Side-chain swaps in a minibinder against Desulfitibacter Prp

The target was the ribosomal processing cysteine protease Prp from Desulfitibacter.

Target sequence: MVIVKIIFKDKDNKEIVGFQIEGHAHFSQKGQDIVCSAVSVLAQTTIIGLGKYLCESSFNYSIKDGYLDCKLQNKLTSDENKAAQILLTTMYLGIQSIEESYASHVRILKEV

Starting binder sequence: SFRSLSRELVKRMKDEFKAAVKAIAEVISSGDPDDLKAARKVAGVVFPAAVILLAILGDDDDDEDRSIIESMIDTMSELIDKLDRKRSG

In silico complex, binder last:
Amino acid sequence: MVIVKIIFKDKDNKEIVGFQIEGHAHFSQKGQDIVCSAVSVLAQTTIIGLGKYLCESSFNYSIKDGYLDCKLQNKLTSDENKAAQILLTTMYLGIQSIEESYASHVRILKEV
Amino acid sequence: SFRSLSRELVKRMKDEFKAAVKAIAEVISSGDPDDLKAARKVAGVVFPAAVILLAILGDDDDDEDRSIIESMIDTMSELIDKLDRKRSG
Repeated sequence: MVIVKIIFKDKDNKEIVGFQIEGHAHFSQKGQDIVCSAVSVLAQTTIIGLGKYLCESSFNYSIKDGYLDCKLQNKLTSDENKAAQILLTTMYLGIQSIEESYASHVRILKEV
Repeated sequence: SFRSLSRELVKRMKDEFKAAVKAIAEVISSGDPDDLKAARKVAGVVFPAAVILLAILGDDDDDEDRSIIESMIDTMSELIDKLDRKRSG
């Protein structure tokens, strides 16, 4: 099972400030490999997008086998934050779509 | 531009994409209805993500990175077509 943690700025669950993904390494040949690959592609696409629109100092990320995290820094410009929220929310909606159909393969946890 | 960052991540994403393509091709061959449904959902998420990434890169970014993303889009489009025909939907 892939665990996706979405880190929100406040309890209103509106502004995303980071995410973490665990268990997306290959550990099954059927169904789970496909879902893990999709979640990984979504997350990496998001990080590439953040790198296009944000300064290097505005976010950081770590990618290891079976583990990925990304976190916004404290001081983004208004334009940087707008771009980040579009990218992060789009990723979140994509992962939600997978979770709604495949709850035994991926689970989303929300934190503040 | 974010050229050096994007090269490393695009290469990594290319490898993840190849794994997904191989897994989906195996599902199409097996024809199991539950597996076909799962593969179609994954393709429906991966395809738009690749399209978004191509738009983000723009015309003045590295031609090799763009070519990789365009190949991903073409490959996924073909797999979606096969999945839709196989499901008889």

Nothing was measured experimentally; all structures and effects on binding are computational predictions.

(1) The first mutant of the starting binder carried p.Leu9Phe and p.Asp61Leu. Leu9, in helix 1, lay against target Ile47, Ile48 and Tyr61, and loop residue Asp61 formed a salt bridge with target Lys52. The mutant was predicted to bind more weakly and was dropped. Phe9 additionally reached target Gln44 and Ile63, but Leu61 made no lasting contact, so losing the charge pair may have outweighed the extra packing.

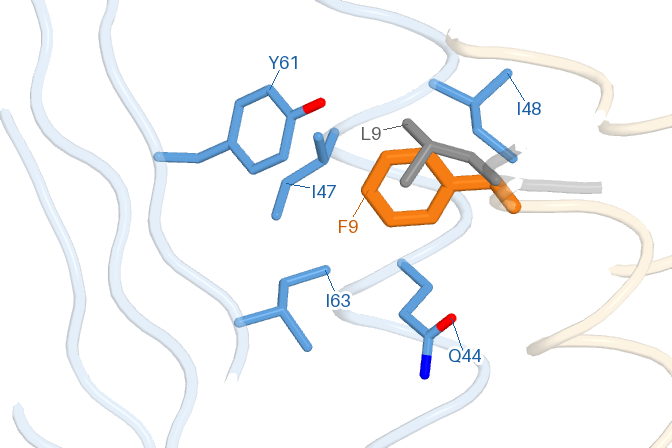
The p.Leu9Phe swap, with the old side chain gray, the new one orange, and target Gln44, Ile47, Ile48, Tyr61 and Ile63 blue. Throughout, dashed lines are the polar contacts of just the one model drawn; some don't hold up in repeat predictions, and the text doesn't count them.

(2) Next came p.Ala19Tyr, p.Lys41Phe and p.Ile52Lys. Ala19 in helix 1 grazed target Ser37; in helix 2, Lys41 rested on target Tyr102 and Ile52 brushed target Thr90. The swaps were predicted to destabilize the complex severely and were discarded. No reliable binding arrangement emerged. Crowding by the rings or a charge at a nonpolar position could have been responsible.

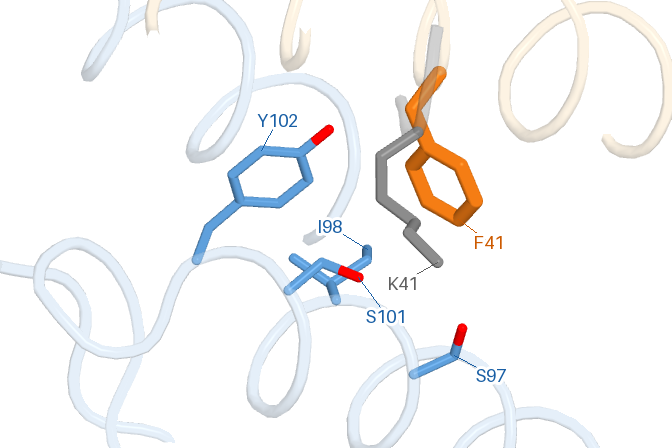
The p.Lys41Phe swap beside target Ser97, Ile98, Ser101 and Tyr102.

(3) The swaps p.Glu16Ala and p.Lys41Gln replaced a helix 1 residue touching target Ser40 and the lysine on target Tyr102. This mutant was predicted to bind more tightly and became the parent. Ala16 contacted target Ser40 and Val41, while Gln41 hydrogen-bonded to target Ser97, Glu100 and Ser101. The small alanine may have let helix 1 settle closer, and an amide, both donor and acceptor, plausibly suited the polar patch.

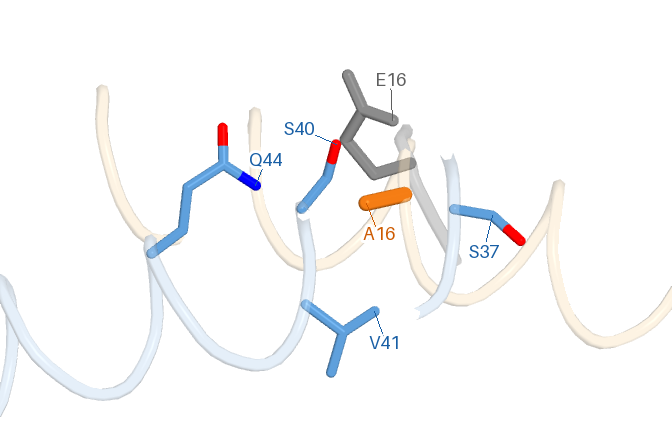
The p.Glu16Ala swap near target Ser37, Ser40, Val41 and Gln44.

(4) This mutant combined p.Ala16His with p.Val46Ala. Ala16 sat against target Ser40 and Val41, and Val46, in helix 2, against target Ala38 and Val41. The pair was predicted to be highly damaging, and the parent stood. The binder could not be placed with confidence. Histidine may have been too bulky for the close approach, while alanine removed hydrophobic surface nearby.

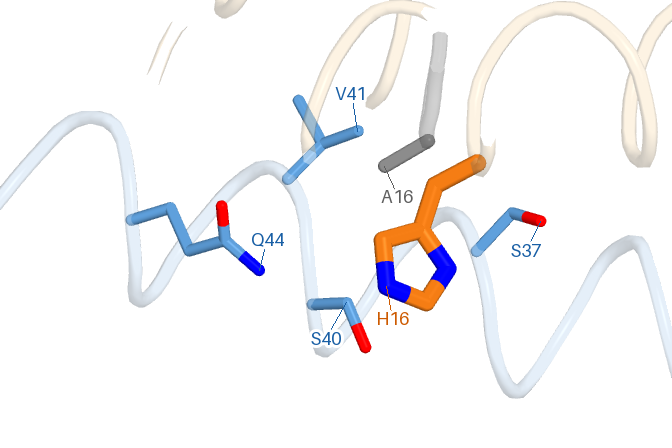
The p.Ala16His swap with target Ser37, Ser40, Val41 and Gln44.

(5) The swaps p.Phe17Ile, p.Ala20Ser and p.Gln41His were made together. Phe17 leaned on target Val41, the Ala20 backbone bonded to target Ser37, and Gln41 engaged target Ser97, Glu100 and Ser101. Binding was predicted to diminish sharply, and none was kept. Ile17 and Ser20 only skimmed their partners, and His41 retained the serines but lost Glu100. A looser fit along helix 1 was one possible cause.

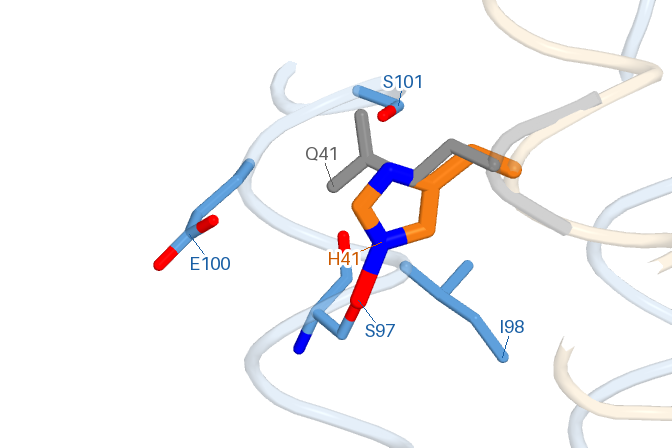
The p.Gln41His swap facing target Ser97, Ile98, Glu100 and Ser101.

(6) The swaps p.Ala20Gln and p.Gln41Arg lengthened the residues bonded to target Ser37 and to the target's Ser97–Ser101 patch, respectively. They were predicted to be tolerated, without benefit, so the parent remained. Gln20 hydrogen-bonded to target Ser37 and the Ala38 backbone, and Arg41 kept both serines while forming a salt bridge with target Glu100. Binder Ala16 lost its contacts with target Ser40 and Val41, perhaps offsetting these gains.

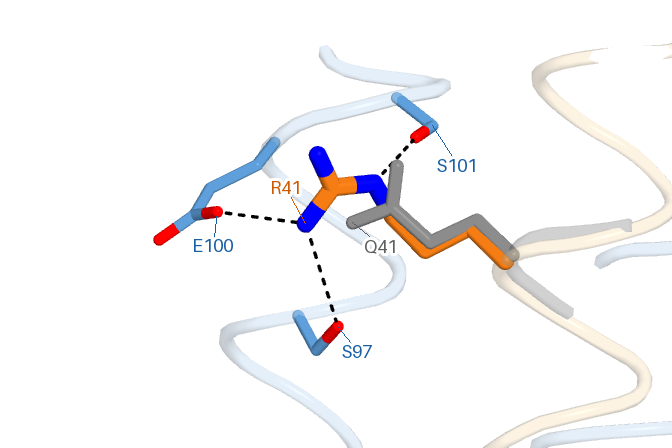
The p.Gln41Arg swap with target Ser97, Glu100 and Ser101.

(7) This mutant carried p.Phe2Met, p.Ala19Gly and p.Val45Met. Phe2, at the start of helix 1, covered target Gly51 and Lys52 and bonded through its backbone to target Glu56. Ala19 grazed target Ser37, and Val45 in helix 2 met target Leu42 and Gly94. Much weaker binding was predicted, and the mutant was set aside. Met2 retained only Gly51, and Gly19 stayed marginal. Met45 also reached target Ser97, but binder Gln41 lost target Glu100. Losing the ring and introducing a helix-weakening glycine may both have mattered.

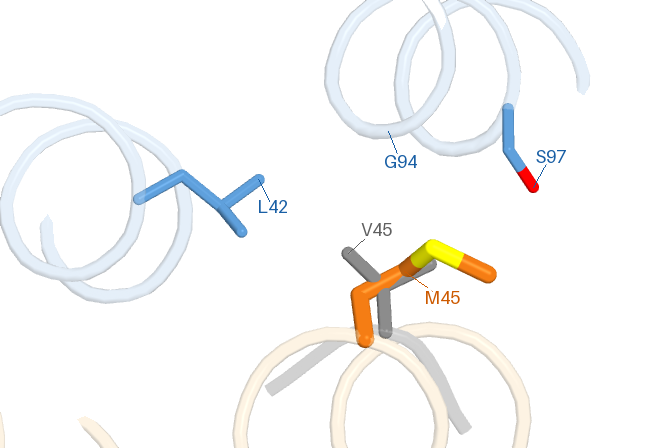
The p.Val45Met swap among target Leu42, Gly94 and Ser97.

(8) In helix 2, p.Val42Leu and p.Ile52Leu altered a residue touching target Ile34 and Tyr102 and another just reaching target Thr45. Together they were predicted to destabilize the complex greatly and were not retained. Leu42 added target Ile98, and Leu52 settled against Thr45, but binder Ala16 lost target Ser40 and Val41. The leucines may have shifted the helices, although the contacts did not explain so large an effect.

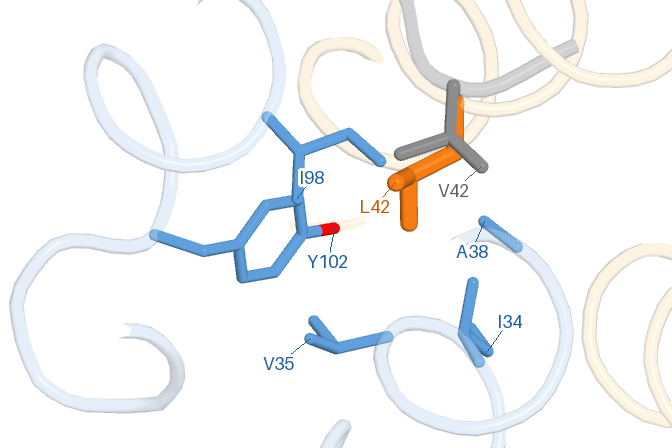
The p.Val42Leu swap amid target Ile34, Val35, Ala38, Ile98 and Tyr102.

(9) Helix 1 received p.Leu9Ile, p.Ala20Asp and p.Ala23Ser. Leu9 contacted target Ile47, Ile48 and Tyr61, the Ala20 backbone bonded to target Ser37, and Ala23 touched target Asp33 and Ile34. The mutant was predicted to bind more weakly than the parent, which was kept. Ile9 traded Tyr61 for target Gln44 and Ile63, Asp20 bonded to the target Ala38 backbone, and Ser23 retained only Ile34. Burying aspartate may have been costly, and all three new residues favor helices less than those they replaced.

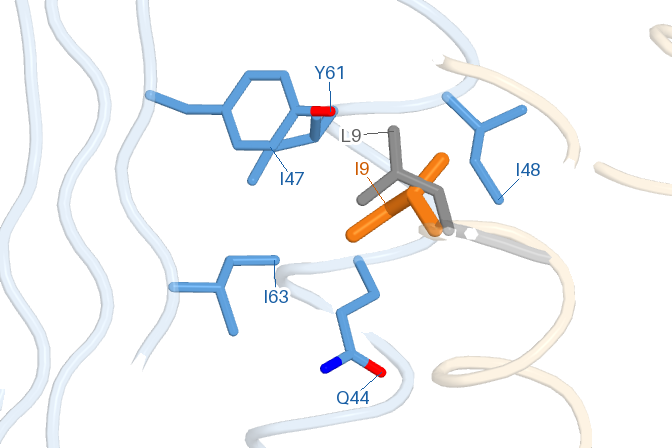
The p.Leu9Ile swap with target Gln44, Ile47, Ile48, Tyr61 and Ile63.

(10) The next swaps were p.Phe2Met, p.Leu5Asn and p.Val42Arg. Phe2 lay over target Gly51 and Lys52, Leu5 against target Tyr61, and Val42 against target Ile34 and Tyr102. The combination was predicted to be severely damaging and was abandoned. It yielded no dependable model of the complex. Polar or charged groups at two hydrophobic contacts offered a likely explanation, alongside the missing ring.

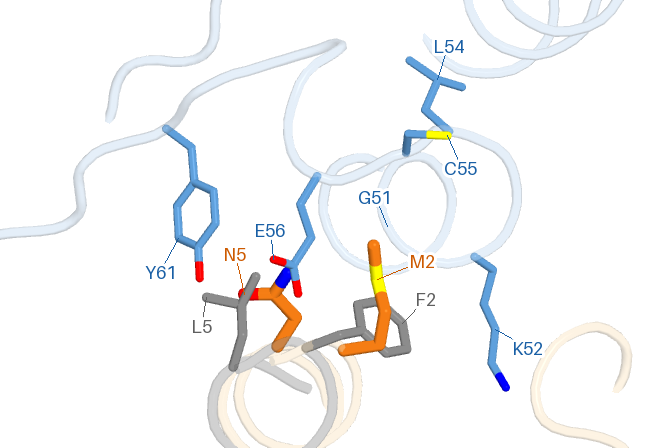
The p.Phe2Met and p.Leu5Asn swaps, laid onto the parent's pose, near target Gly51, Lys52, Glu56 and Tyr61.

(11) This mutant combined p.Phe2His, p.Phe17Ile and p.Ala49Gln. Phe2 covered target Gly51 and Lys52, Phe17 touched target Val41, and Ala49 in helix 2 fell almost short of target Val41, Leu42 and Thr45. The swaps were predicted to diminish binding greatly, leaving the parent in place. Gln49 contacted all three and hydrogen-bonded to Thr45, and Ile17 kept Val41, but His2 merely brushed target Glu56. Losing Phe2 was again a plausible cause, though Ile17 had also appeared in mutant 5.

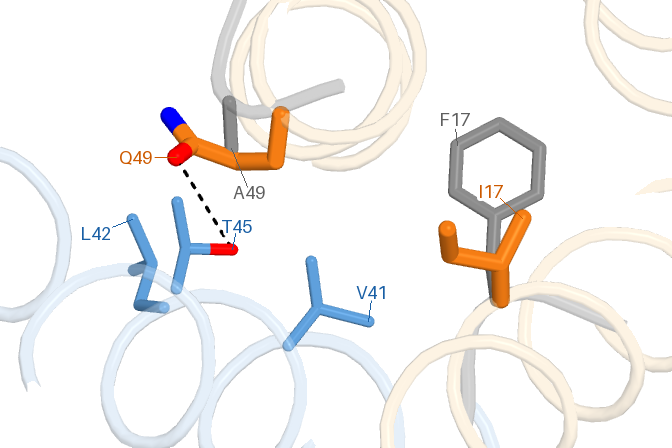
The p.Ala49Gln and p.Phe17Ile swaps with target Val41, Leu42 and Thr45.

(12) In helix 2, p.Asp35Arg and p.Ala49Thr replaced the salt-bridge partner of target Lys30 and the alanine skimming target Val41, Leu42 and Thr45. The pair was predicted to stabilize the complex and was carried forward. Thr49 rested against all three residues, whereas Arg35 placed a positive charge near Lys30. Filling the gap with a compact side chain probably outweighed that repulsion, although neither swap was tested alone.

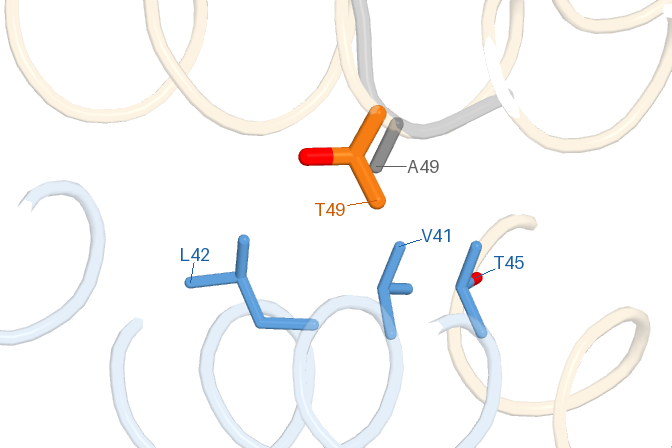
The p.Ala49Thr swap against target Val41, Leu42 and Thr45.

(13) The new parent received p.Met13Ile, p.Ala19Thr and p.Arg35Glu. Met13 in helix 1 touched target Gln44, Ala19 now met target Phe27, and Arg35 sat near the like charge of target Lys30. These swaps were predicted to boost binding, and all were adopted. Ile13 added target Val41, Thr19 added target Ser37, and Glu35 restored the salt bridge. Closer packing and complementary charge could each have contributed.

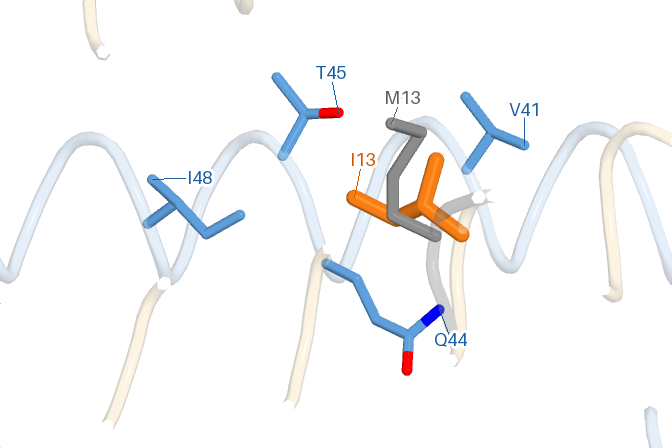
The p.Met13Ile swap near target Val41, Gln44, Thr45 and Ile48.

(14) The swaps p.Leu9Val, p.Ala20Met and p.Gln41Thr followed. Leu9 contacted target Ile47, Ile48 and Ile63, Ala20 grazed target Ser37, and Gln41 bonded to target Ser97, Glu100 and Ser101. Predicted binding was essentially unchanged, and the parent was retained. Val9 touched only target Gln44 and Ile48, and Thr41 kept a hydrogen bond to Ser101 alone. Met20 spread across target Ser37 and Ala38, possibly compensating for the shorter side chains.

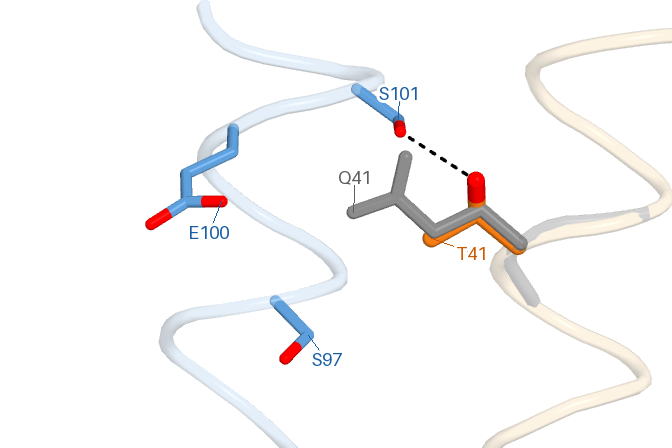
The p.Gln41Thr swap beside target Ser97, Glu100 and Ser101.

(15) This mutant carried p.Ile13Val, p.Ile52Val and p.Leu53Lys. Ile13 met target Val41 and Gln44, Ile52 brushed target Thr90, and Leu53 in helix 2 lay on target Thr45 and Ile48. It was predicted to bind far more weakly and was discarded. Val13 exchanged Val41 for Thr45, Val52 made no persistent contact, and Lys53 kept only Ile48. Binder Phe2 also lost target Ile48 and Lys52. A charge in this hydrophobic patch was the likeliest problem, perhaps compounded by the smaller valines.

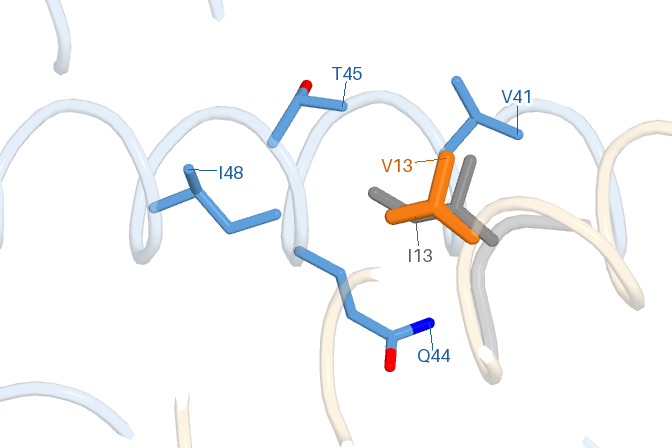
The p.Ile13Val swap with target Val41, Gln44, Thr45 and Ile48.

(16) The swaps p.Arg12Asn, p.Ala20Leu and p.Ser67Gln were introduced together. Arg12 in helix 1 lay along target Gln44 and Ile63, Ala20 grazed target Ser37, and Ser67 in helix 3 had no regular partner on the target. The set was predicted to be advantageous, and the mutant became the parent. Asn12 hydrogen-bonded to Gln44, and Leu20 reached target Ile34. The amide pairing and new hydrophobic contact seemed the likelier contributors, since Gln67 stayed clear of the interface.

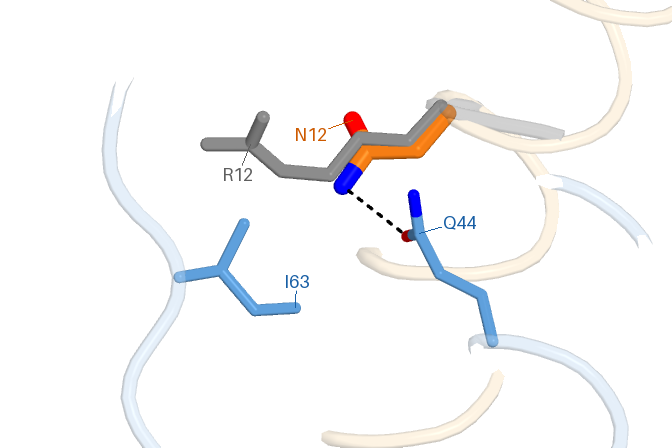
The p.Arg12Asn swap near target Gln44 and Ile63.

(17) In helix 1, p.Ala23Glu and p.Ser30Glu changed a residue touching target Ile34 and another with no consistent target contact. Both together were predicted to be tolerated but brought no gain, and the parent stood. Glu23 contacted target Asp33 and Ile34, while Glu30 remained unengaged. Repulsion from Asp33 may have cancelled the added packing.

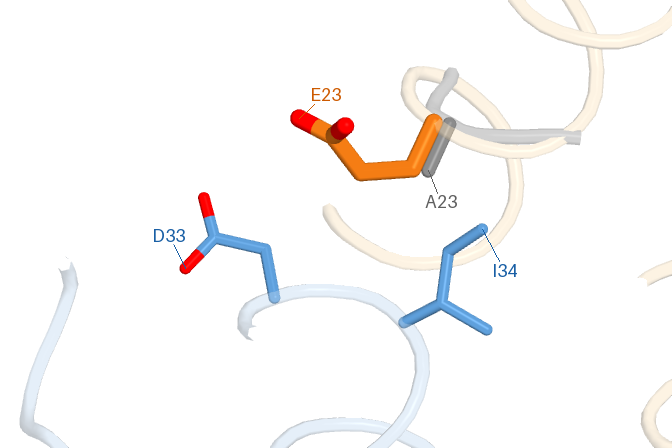
The p.Ala23Glu swap beside target Asp33 and Ile34.

The best design overall was mutant 16. Relative to the start, it carried p.Arg12Asn, p.Met13Ile, p.Glu16Ala, p.Ala19Thr, p.Ala20Leu, p.Asp35Glu, p.Lys41Gln, p.Ala49Thr and p.Ser67Gln. It was predicted to bind much more tightly, with a confidently modelled interface.

Final binder sequence: SFRSLSRELVKNIKDAFKTLVKAIAEVISSGDPDELKAARQVAGVVFPTAVILLAILGDDDDDEDRQIIESMIDTMSELIDKLDRKRSG

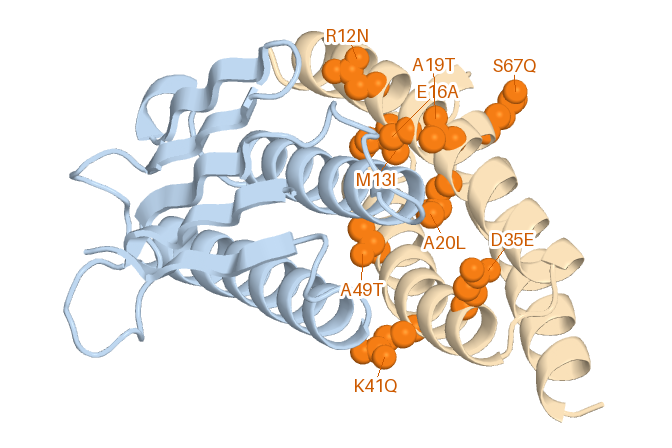
The final complex, with the target pale blue, the binder pale orange and side chains that differ from the start as orange spheres.

Because every mutant combined swaps, the preferences at single positions remained inferences. The predictions favored hydrophobic cover of the target helix running from Ile34 to Lys52. At one end, binder Phe2, Leu9, Leu53 and Ile56 surrounded target Ile48, with Leu5 on target Tyr61. At the other, binder Leu20, Ala23 and Val42 covered target Ile34. Between them, compact side chains were favored: Ile13, Ala16, Thr19, Val45, Val46 and Thr49.

For the polar contacts, the predictions favored an amide at binder position 12 opposite target Gln44 and a hydrogen-bonding residue at 41, with glutamine retained and arginine or threonine tolerated in combination. Glutamate at 35 complemented target Lys30, although that salt bridge was not essential, and Asp61 was worth keeping near target Lys52. The changes to avoid, each seen only in mutants predicted to bind much more weakly, were replacing Phe2, Phe17, Val42 or Ile52, putting rings at 16, 19 or 41, and placing polar or charged side chains at 5 or 53.